User: The target is Mini-ribonuclease 3 from Bacillota.

Target sequence: MNESGNVLAFIGDAVLSLQVREYLVSKGVSQLSRLQQQSTRFVSASAQAEFMVSLIESDLLNETEVNVYKRGRNAKSKSVAKNADVITYRIATGFEALWGYLYLEGHHKRLDQLWSEFIKKVESQ

Starting nanobody, numbered sequentially along the chain: QVQLQESGGGLVQAGGSLRLSCTASGRTISSLMIGWFRQAPGKEREFVATVVLLLDVDDYADSVKGRFTISRDNAKNTVYLQMNSLKPEDTAVYYCAARSIRLRLSRRNYEYWGQGTQVTVSS

Modelled complex:
Amino acid sequence: MNESGNVLAFIGDAVLSLQVREYLVSKGVSQLSRLQQQSTRFVSASAQAEFMVSLIESDLLNETEVNVYKRGRNAKSKSVAKNADVITYRIATGFEALWGYLYLEGHHKRLDQLWSEFIKKVESQ
Amino acid sequence: QVQLQESGGGLVQAGGSLRLSCTASGRTISSLMIGWFRQAPGKEREFVATVVLLLDVDDYADSVKGRFTISRDNAKNTVYLQMNSLKPEDTAVYYCAARSIRLRLSRRNYEYWGQGTQVTVSS
Repeated sequence: MNESGNVLAFIGDAVLSLQVREYLVSKGVSQLSRLQQQSTRFVSASAQAEFMVSLIESDLLNETEVNVYKRGRNAKSKSVAKNADVITYRIATGFEALWGYLYLEGHHKRLDQLWSEFIKKVESQ
Repeated sequence: QVQLQESGGGLVQAGGSLRLSCTASGRTISSLMIGWFRQAPGKEREFVATVVLLLDVDDYADSVKGRFTISRDNAKNTVYLQMNSLKPEDTAVYYCAARSIRLRLSRRNYEYWGQGTQVTVSS
């Protein structure tokens, strides 16, 4: 996959959002306003950045995955959320690039493994 | 507890360079978000630069981009601020600050502060 870090993050954002929405529906959340409210706990830049900290600390990523994270982290930003911290935004973009890479390259078993760790981390908070 | 000690300040002519050091004790710098701040006489303290060393991500104030660079020496548990092409308006007391990366990442709300080191840039 030779896509830029921004393109990978673009895909990863959608993949993560879909996974979160499916998860919340599977948990019995049926009202749209609660689905939107609850999803923020998972898809926020802070949640993504905190998970990346845990992945790096635990040395769970291989060299290719770390390099993909760096491509997203280093991607030139065209727009940044007004209240987002630049450091947090860059880390989150790296995480989304990793997610997009795993999805586009068909690494679904790996993506499922990391998804399980992600949910475990967010729900323990 | 984390303790921070700055060094490397001094007097330098405009266009010159200095390297500030921030040595941490109590915790490894890889578990910290390190920030540099400065305060000129009569002014409020302002952000200069920050780094999350574990994730190799940094940020700089617009006024110092391209002139200042953060580096590290893990064996000495030290972060450096290399300051090049110094200008008189860079004159200030420079502070090193730290916070745990296990807390919410922010370039504000630093928990630990050094005592500061004076940098004076003459014209």

Expert: Every structure and binding outcome discussed here comes from computation, not from measurement.

User: The first mutant combines L54I and D59Y in the nanobody's CDR2. Leu54 rests against the target's Ile56 and Glu57, and Asp59 against its Val86 and Ile87. What happens?

Expert: The pair is predicted to impair binding, so the starting design remains the incumbent. No reliable pose emerges. Isoleucine branches closer to the backbone than leucine, and tyrosine is much bulkier than aspartate, so either could disturb the fit.

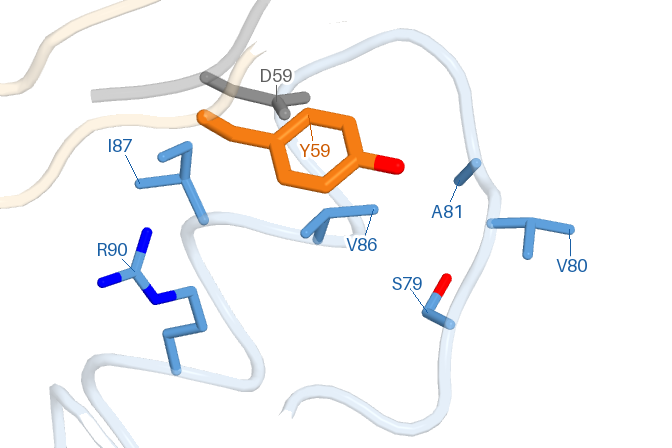
D59Y near the target's Val86, Ile87 and Arg90, with the old side chain gray, the new one orange and target residues blue. In every panel, a dashed line is a polar contact in that particular model; the discussion ignores those that don't recur across predictions.

User: What about L55G? This CDR2 leucine sits among the target's Met52, Val53, Tyr69 and Ile91, and its backbone hydrogen-bonds to the target's Arg73.

Expert: The modelled interaction gets weaker, and the nanobody's placement becomes uncertain. Glycine has no side chain to fill that hydrophobic pocket, and it may also loosen the loop.

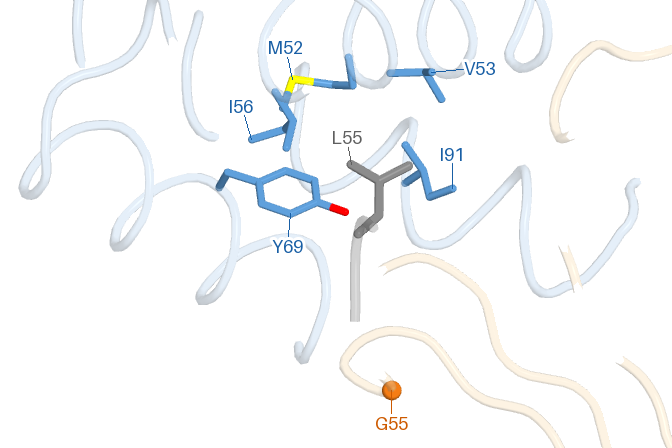
L55G laid onto the incumbent's pose, among the target's Met52, Val53, Ile56, Tyr69 and Ile91.

User: Next come D56S and D58E in CDR2. The backbone of Asp56 hydrogen-bonds to the target's Arg73, and that of Asp58 to its Arg90.

Expert: Together they are predicted to destabilize the complex, and no dependable pose is found. Backbone bonds could in principle survive both replacements. Losing a negative charge near Arg73 might matter, but so might the longer side chain at 58.

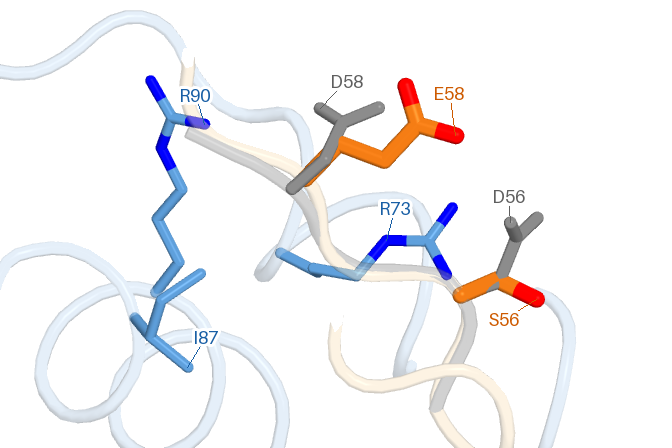
D56S and D58E beside the target's Arg73, Ile87 and Arg90.

User: Suppose D56E is paired with R104P. Asp56 has that backbone bond to the target's Arg73, while Arg104, in CDR3, hydrogen-bonds to the target's Ser46.

Expert: That is a predicted gain, and this mutant becomes the incumbent. Glu56 keeps the backbone bond and adds a salt bridge to the target's Lys70, plausibly through its longer reach. Pro104 gives up the Ser46 bond and only grazes the target's Glu50, though it may stiffen CDR3. Neither replacement can be credited alone.

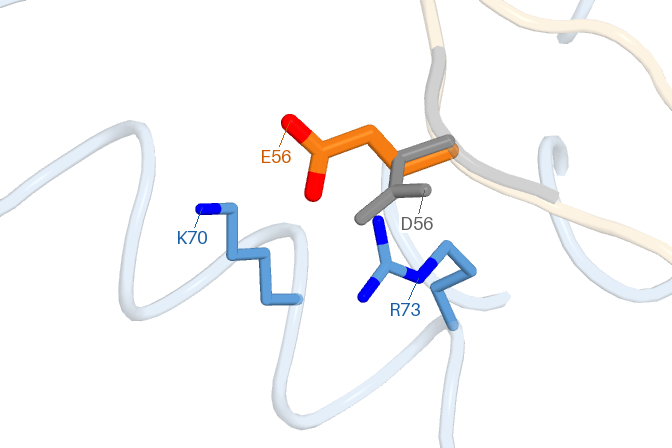
D56E with the target's Lys70 and Arg73.

User: How does V57Q fare on that background? Val57, in CDR2, nestles against the target's Arg73, Ile87, Arg90 and Ile91.

Expert: It is predicted to impair binding severely, leaving no trustworthy pose. A compact nonpolar side chain probably suits the space between the isoleucines and the arginine stems better than a longer, polar one.

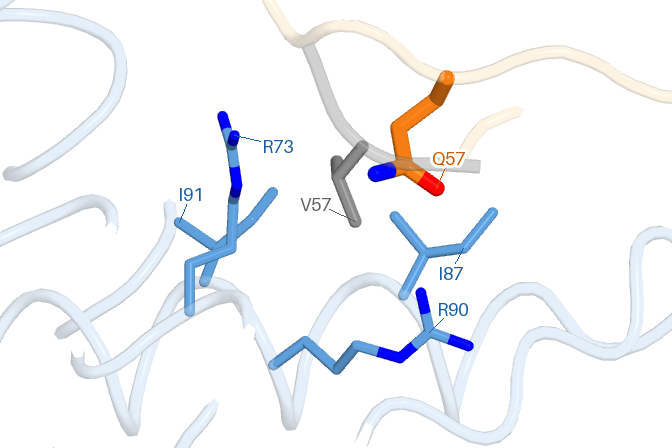
V57Q among the target's Arg73, Ile87, Arg90 and Ile91.

User: And L55I with R102Q? Leu55 occupies its pocket, now with backbone bonds to the target's Tyr69 and Arg73. Arg102, in CDR3, forms a salt bridge with the target's Glu57.

Expert: The predicted loss is large, and the binding mode is unresolved. Isoleucine's early branch may fit the pocket poorly, and neutral glutamine cannot form a salt bridge. Either could be responsible.

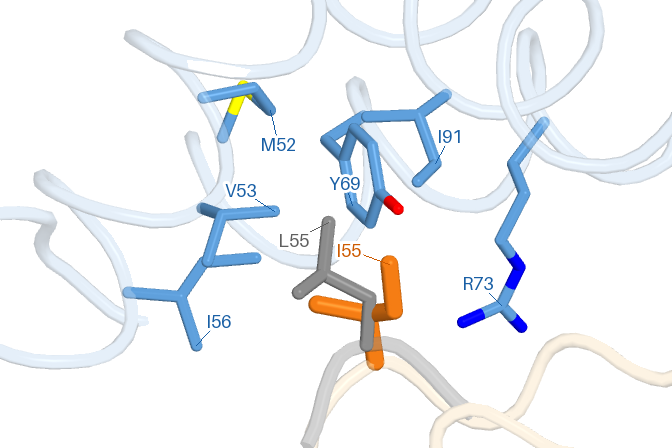
L55I surrounded by the target's Met52, Val53, Ile56, Tyr69, Arg73 and Ile91.

User: What does S30L do? Ser30 lies in CDR1 and has no lasting contact with the target.

Expert: Predicted binding is essentially unchanged, so the incumbent stays. Leu30 makes no persistent contact either, and its extra hydrophobic surface apparently has nothing on the target to cover.

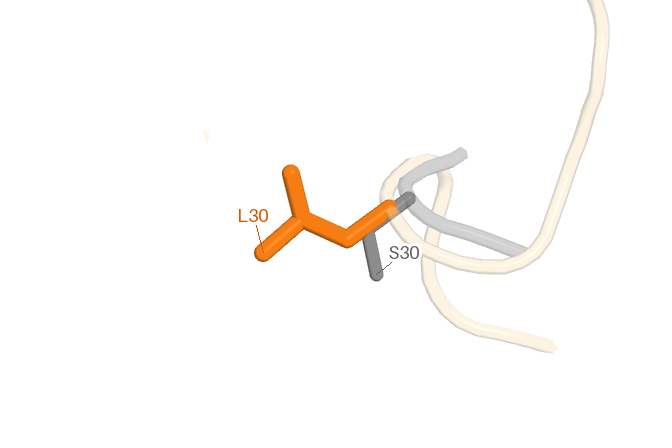
S30L, with no target residue near enough to be drawn.

User: Take T28S with D58S. Thr28, in CDR1, doesn't regularly touch the target, and Asp58 bonds through its backbone to the target's Arg90.

Expert: The modelled interaction holds about level, and neither replacement is kept. Ser28 is equally uninvolved, while Ser58 preserves the bond to Arg90. That suggests the negative charge at 58 is dispensable.

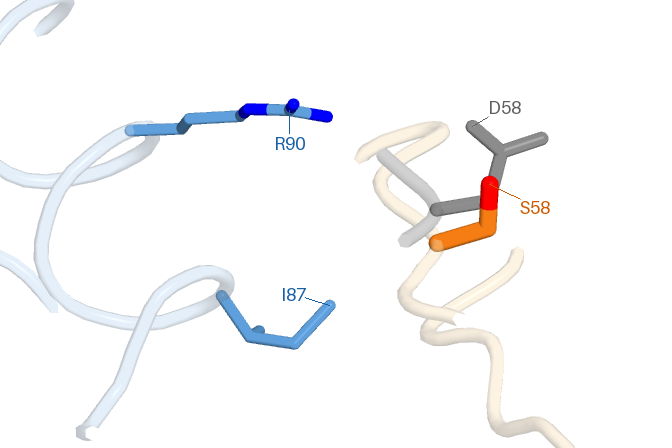
D58S next to the target's Ile87 and Arg90.

User: What about D59F alone? Asp59 lies against the target's Val86 and Ile87.

Expert: This is predicted to destabilize the complex greatly, with no convincing pose. Hydrophobic neighbors might seem to invite phenylalanine, but the ring may be too large, or aspartate may help shape the loop. The earlier mutant carrying tyrosine here fits either reading.

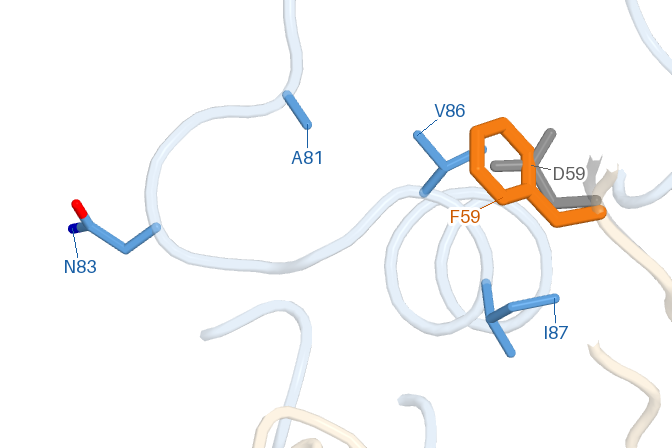
D59F near the target's Ala81, Asn83, Val86 and Ile87.

User: Now P104T, in CDR3, where the proline only brushes the target's Glu50.

Expert: The modelled interaction gets much weaker, and the nanobody has no well-defined placement. So faint a contact doesn't explain this. Proline restricts the backbone and may hold CDR3 in a useful shape, although the starting design does adopt a pose with arginine here.

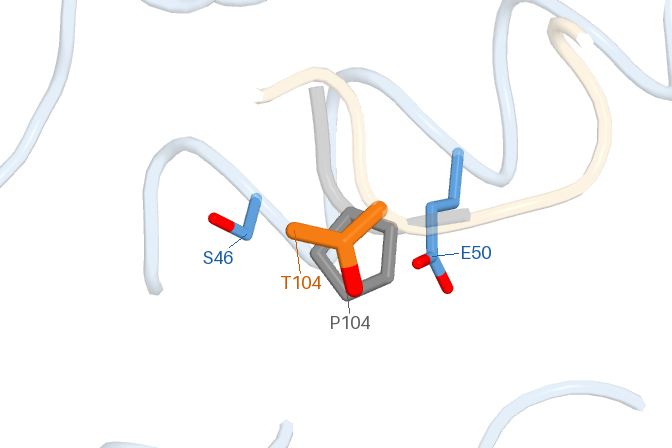
P104T beside the target's Ser46 and Glu50.

User: How about V57Y, replacing the valine that meets the target's Arg73, Ile87, Arg90 and Ile91?

Expert: A steep predicted loss follows, without a reliable pose. Tyrosine can stack against arginines, but there is probably no room for it. Together with the glutamine result, this points to a tight site that prefers a small nonpolar residue.

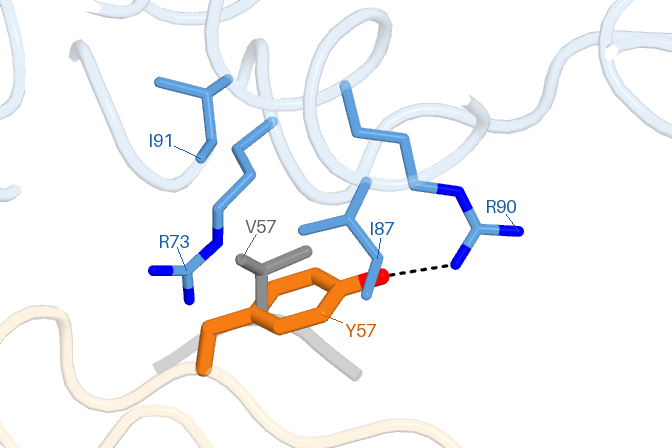
V57Y among the target's Arg73, Ile87, Arg90 and Ile91.

User: Then L55T, at the leucine enclosed by the target's Met52, Val53, Tyr69 and Ile91?

Expert: Threonine is predicted to impair binding sharply, and no clear pose remains. It is shorter, branches near the backbone and carries a hydroxyl, so it likely underfills the pocket while bringing a polar group into oily surroundings.

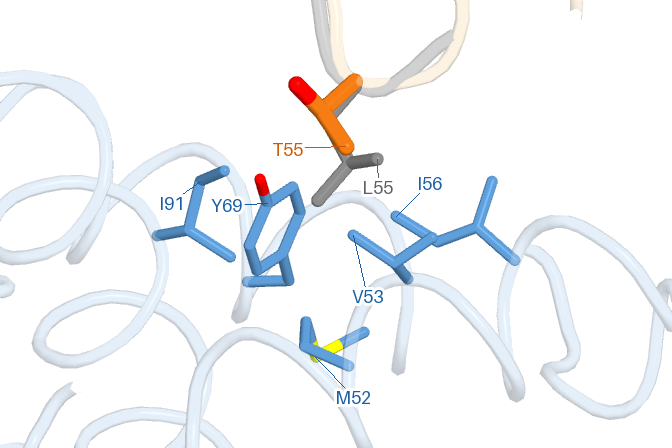
L55T facing the target's Met52, Val53, Ile56, Tyr69 and Ile91.

User: Another mutant joins L54I to D59A. Leu54 contacts the target's Ile56 and Glu57, and Asp59 its Val86 and Ile87.

Expert: The complex is predicted to be strongly destabilized, and its geometry is uncertain. Alanine is small, so crowding at 59 is an unlikely cause. Losing the aspartate or reshaping residue 54 could be, but L54I hasn't appeared alone, so the cause stays open.

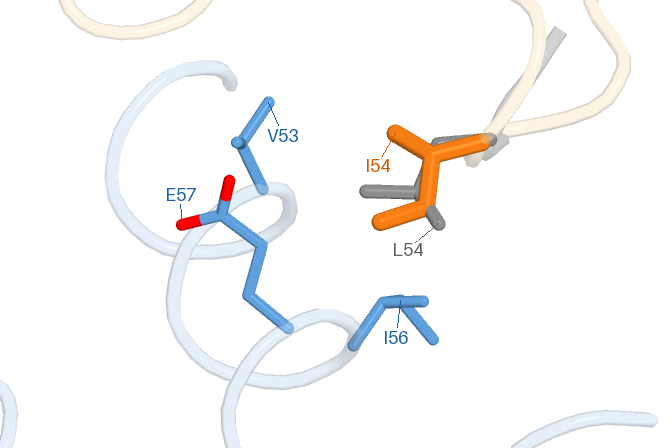
L54I against the target's Val53, Ile56 and Glu57.

User: What happens with P104Y, in place of the proline that just skims the target's Glu50?

Expert: The predicted loss is heavy, again with no credible pose. Threonine and tyrosine differ greatly in size yet fare alike, which hints that proline's backbone constraint matters in this design more than the space it fills.

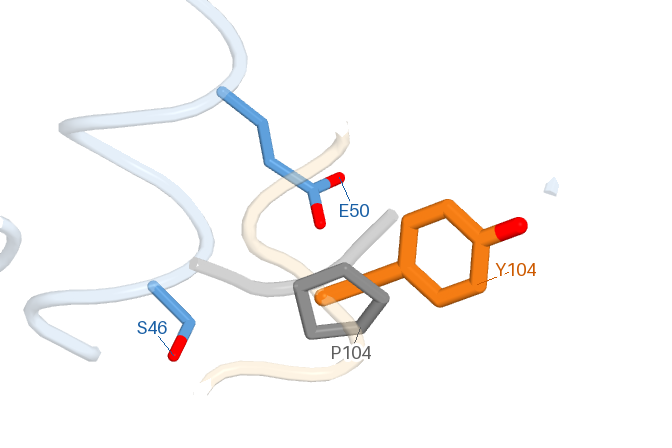
P104Y beside the target's Ser46 and Glu50.

User: Consider L55M. Leu55 touches the target's Met52, Val53, Tyr69 and Ile91, with backbone bonds to Tyr69 and Arg73.

Expert: It is predicted to improve binding greatly, making this mutant the incumbent. Met55 retains those packing partners and also reaches the target's Ile56. The backbone bond to Arg73 persists, though the one to Tyr69 does not. A long, flexible, unbranched side chain probably fills the pocket more completely than leucine, where glycine and threonine fall short and isoleucine may be the wrong shape.

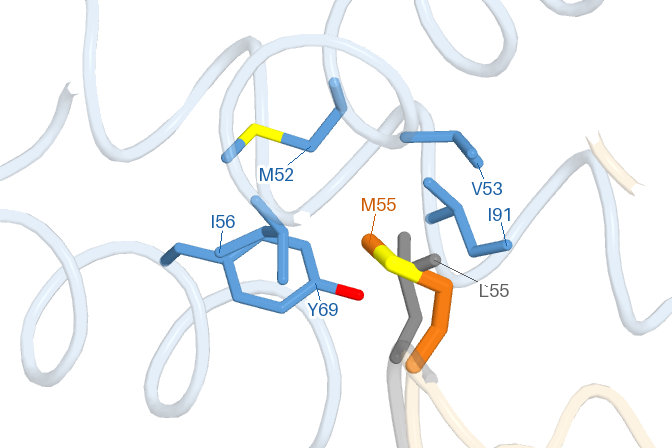
L55M among the target's Met52, Val53, Ile56, Tyr69 and Ile91.

User: And R99K? Arg99 is in CDR3 and makes no consistent contact with the target.

Expert: The modelled interaction gets stronger, so Lys99 joins the incumbent. It makes no consistent contact either, so the contacts don't account for the gain. An indirect effect on the loop's shape is possible.

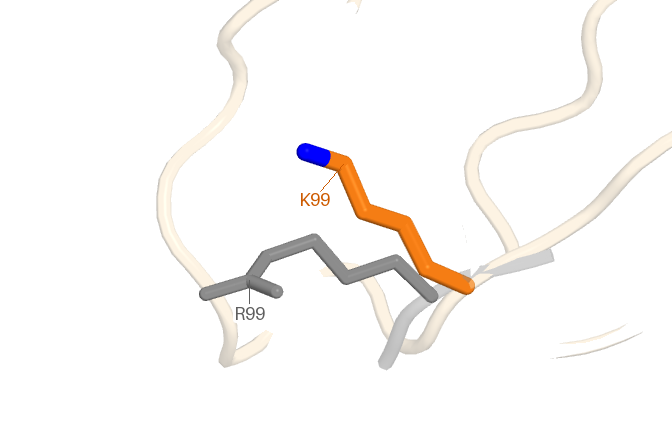
R99K, with no target residue close enough to be shown.

User: What about M55H with E56Y? Met55 fills the hydrophobic pocket, and the nanobody's Glu56 now forms its salt bridge with the target's Arg73.

Expert: The combination is predicted to destabilize the complex badly, and no firm pose emerges. Histidine puts a rigid polar ring into the pocket, while tyrosine removes the charge that pairs with Arg73. Both are plausible causes, and this mutant cannot separate them.

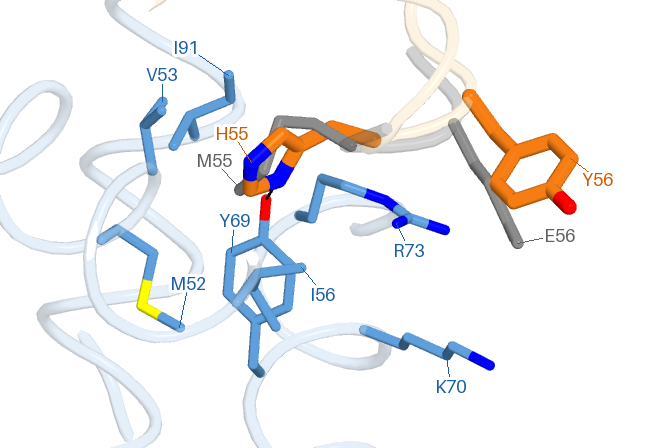
M55H and E56Y with the target's Met52, Val53, Ile56, Tyr69, Lys70, Arg73 and Ile91.

User: How does D58T do? Asp58 still hydrogen-bonds through its backbone to the target's Arg90.

Expert: Predicted binding stays about the same, and the incumbent keeps its aspartate. Thr58 maintains the bond, as serine does, presumably because the main chain supplies it.

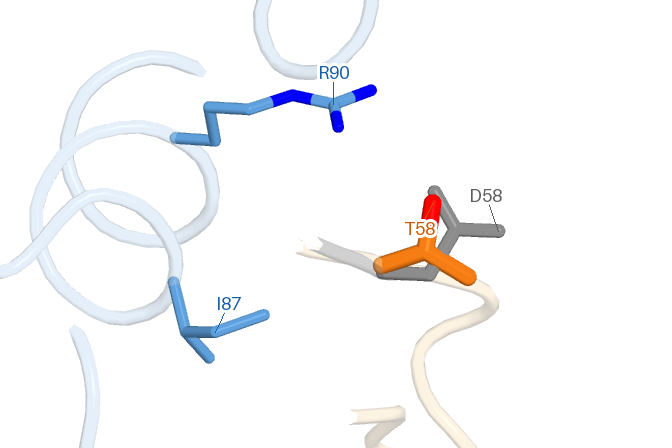
D58T next to the target's Ile87 and Arg90.

User: Which design is the best overall?

Expert: The one carrying L55M, D56E, R99K and R104P. It is predicted to bind far better than the starting nanobody, and its interface is modelled with confidence.

Its sequence is: QVQLQESGGGLVQAGGSLRLSCTASGRTISSLMIGWFRQAPGKEREFVATVVLLMEVDDYADSVKGRFTISRDNAKNTVYLQMNSLKPEDTAVYYCAAKSIRLPLSRRNYEYWGQGTQVTVSS

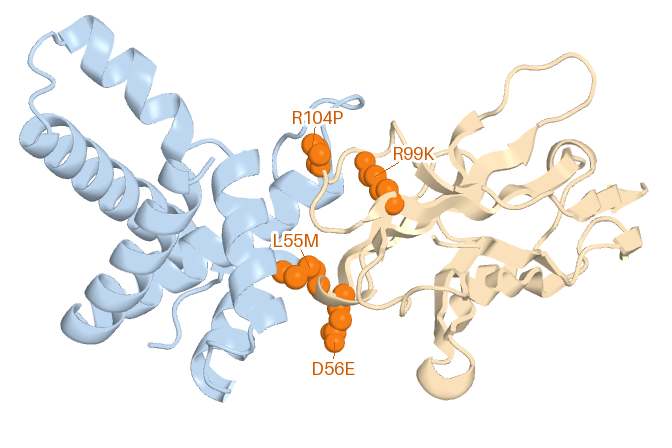
The whole final complex, with the target pale blue, the nanobody pale orange and side chains that differ from the start as orange spheres.

User: What does this target want from a binder?

Expert: The predictions favor a close fit between CDR2 and the target's mostly helical surface. Binder position 55 does best with a long, flexible hydrophobic side chain, methionine, in the pocket formed by the target's Met52, Val53, Ile56, Tyr69 and Ile91. Position 57 favors compact valine against the target's Arg73, Ile87 and Arg90. Glutamate at 56 suits the target's basic Lys70 and Arg73, though its gain comes jointly with Pro104. Position 58 bonds through its backbone and accepts aspartate, serine or threonine. Leu54 and Asp59 are safest retained.

In CDR3, the predictions favor Pro104 and Lys99, possibly for loop shape. The final model also pairs the nanobody's Arg102 and Arg108 with the target's Glu57 and Asp85, respectively, and sets its Ile101 and Leu105 against the target's Val53 and Ile87.

The replacements to avoid, going by the predictions, are short or polar residues at 55, larger ones at 57, aromatic rings at 59, and threonine or tyrosine at 104. The CDR1 replacements, which make no lasting contact with the target, offer no predicted benefit.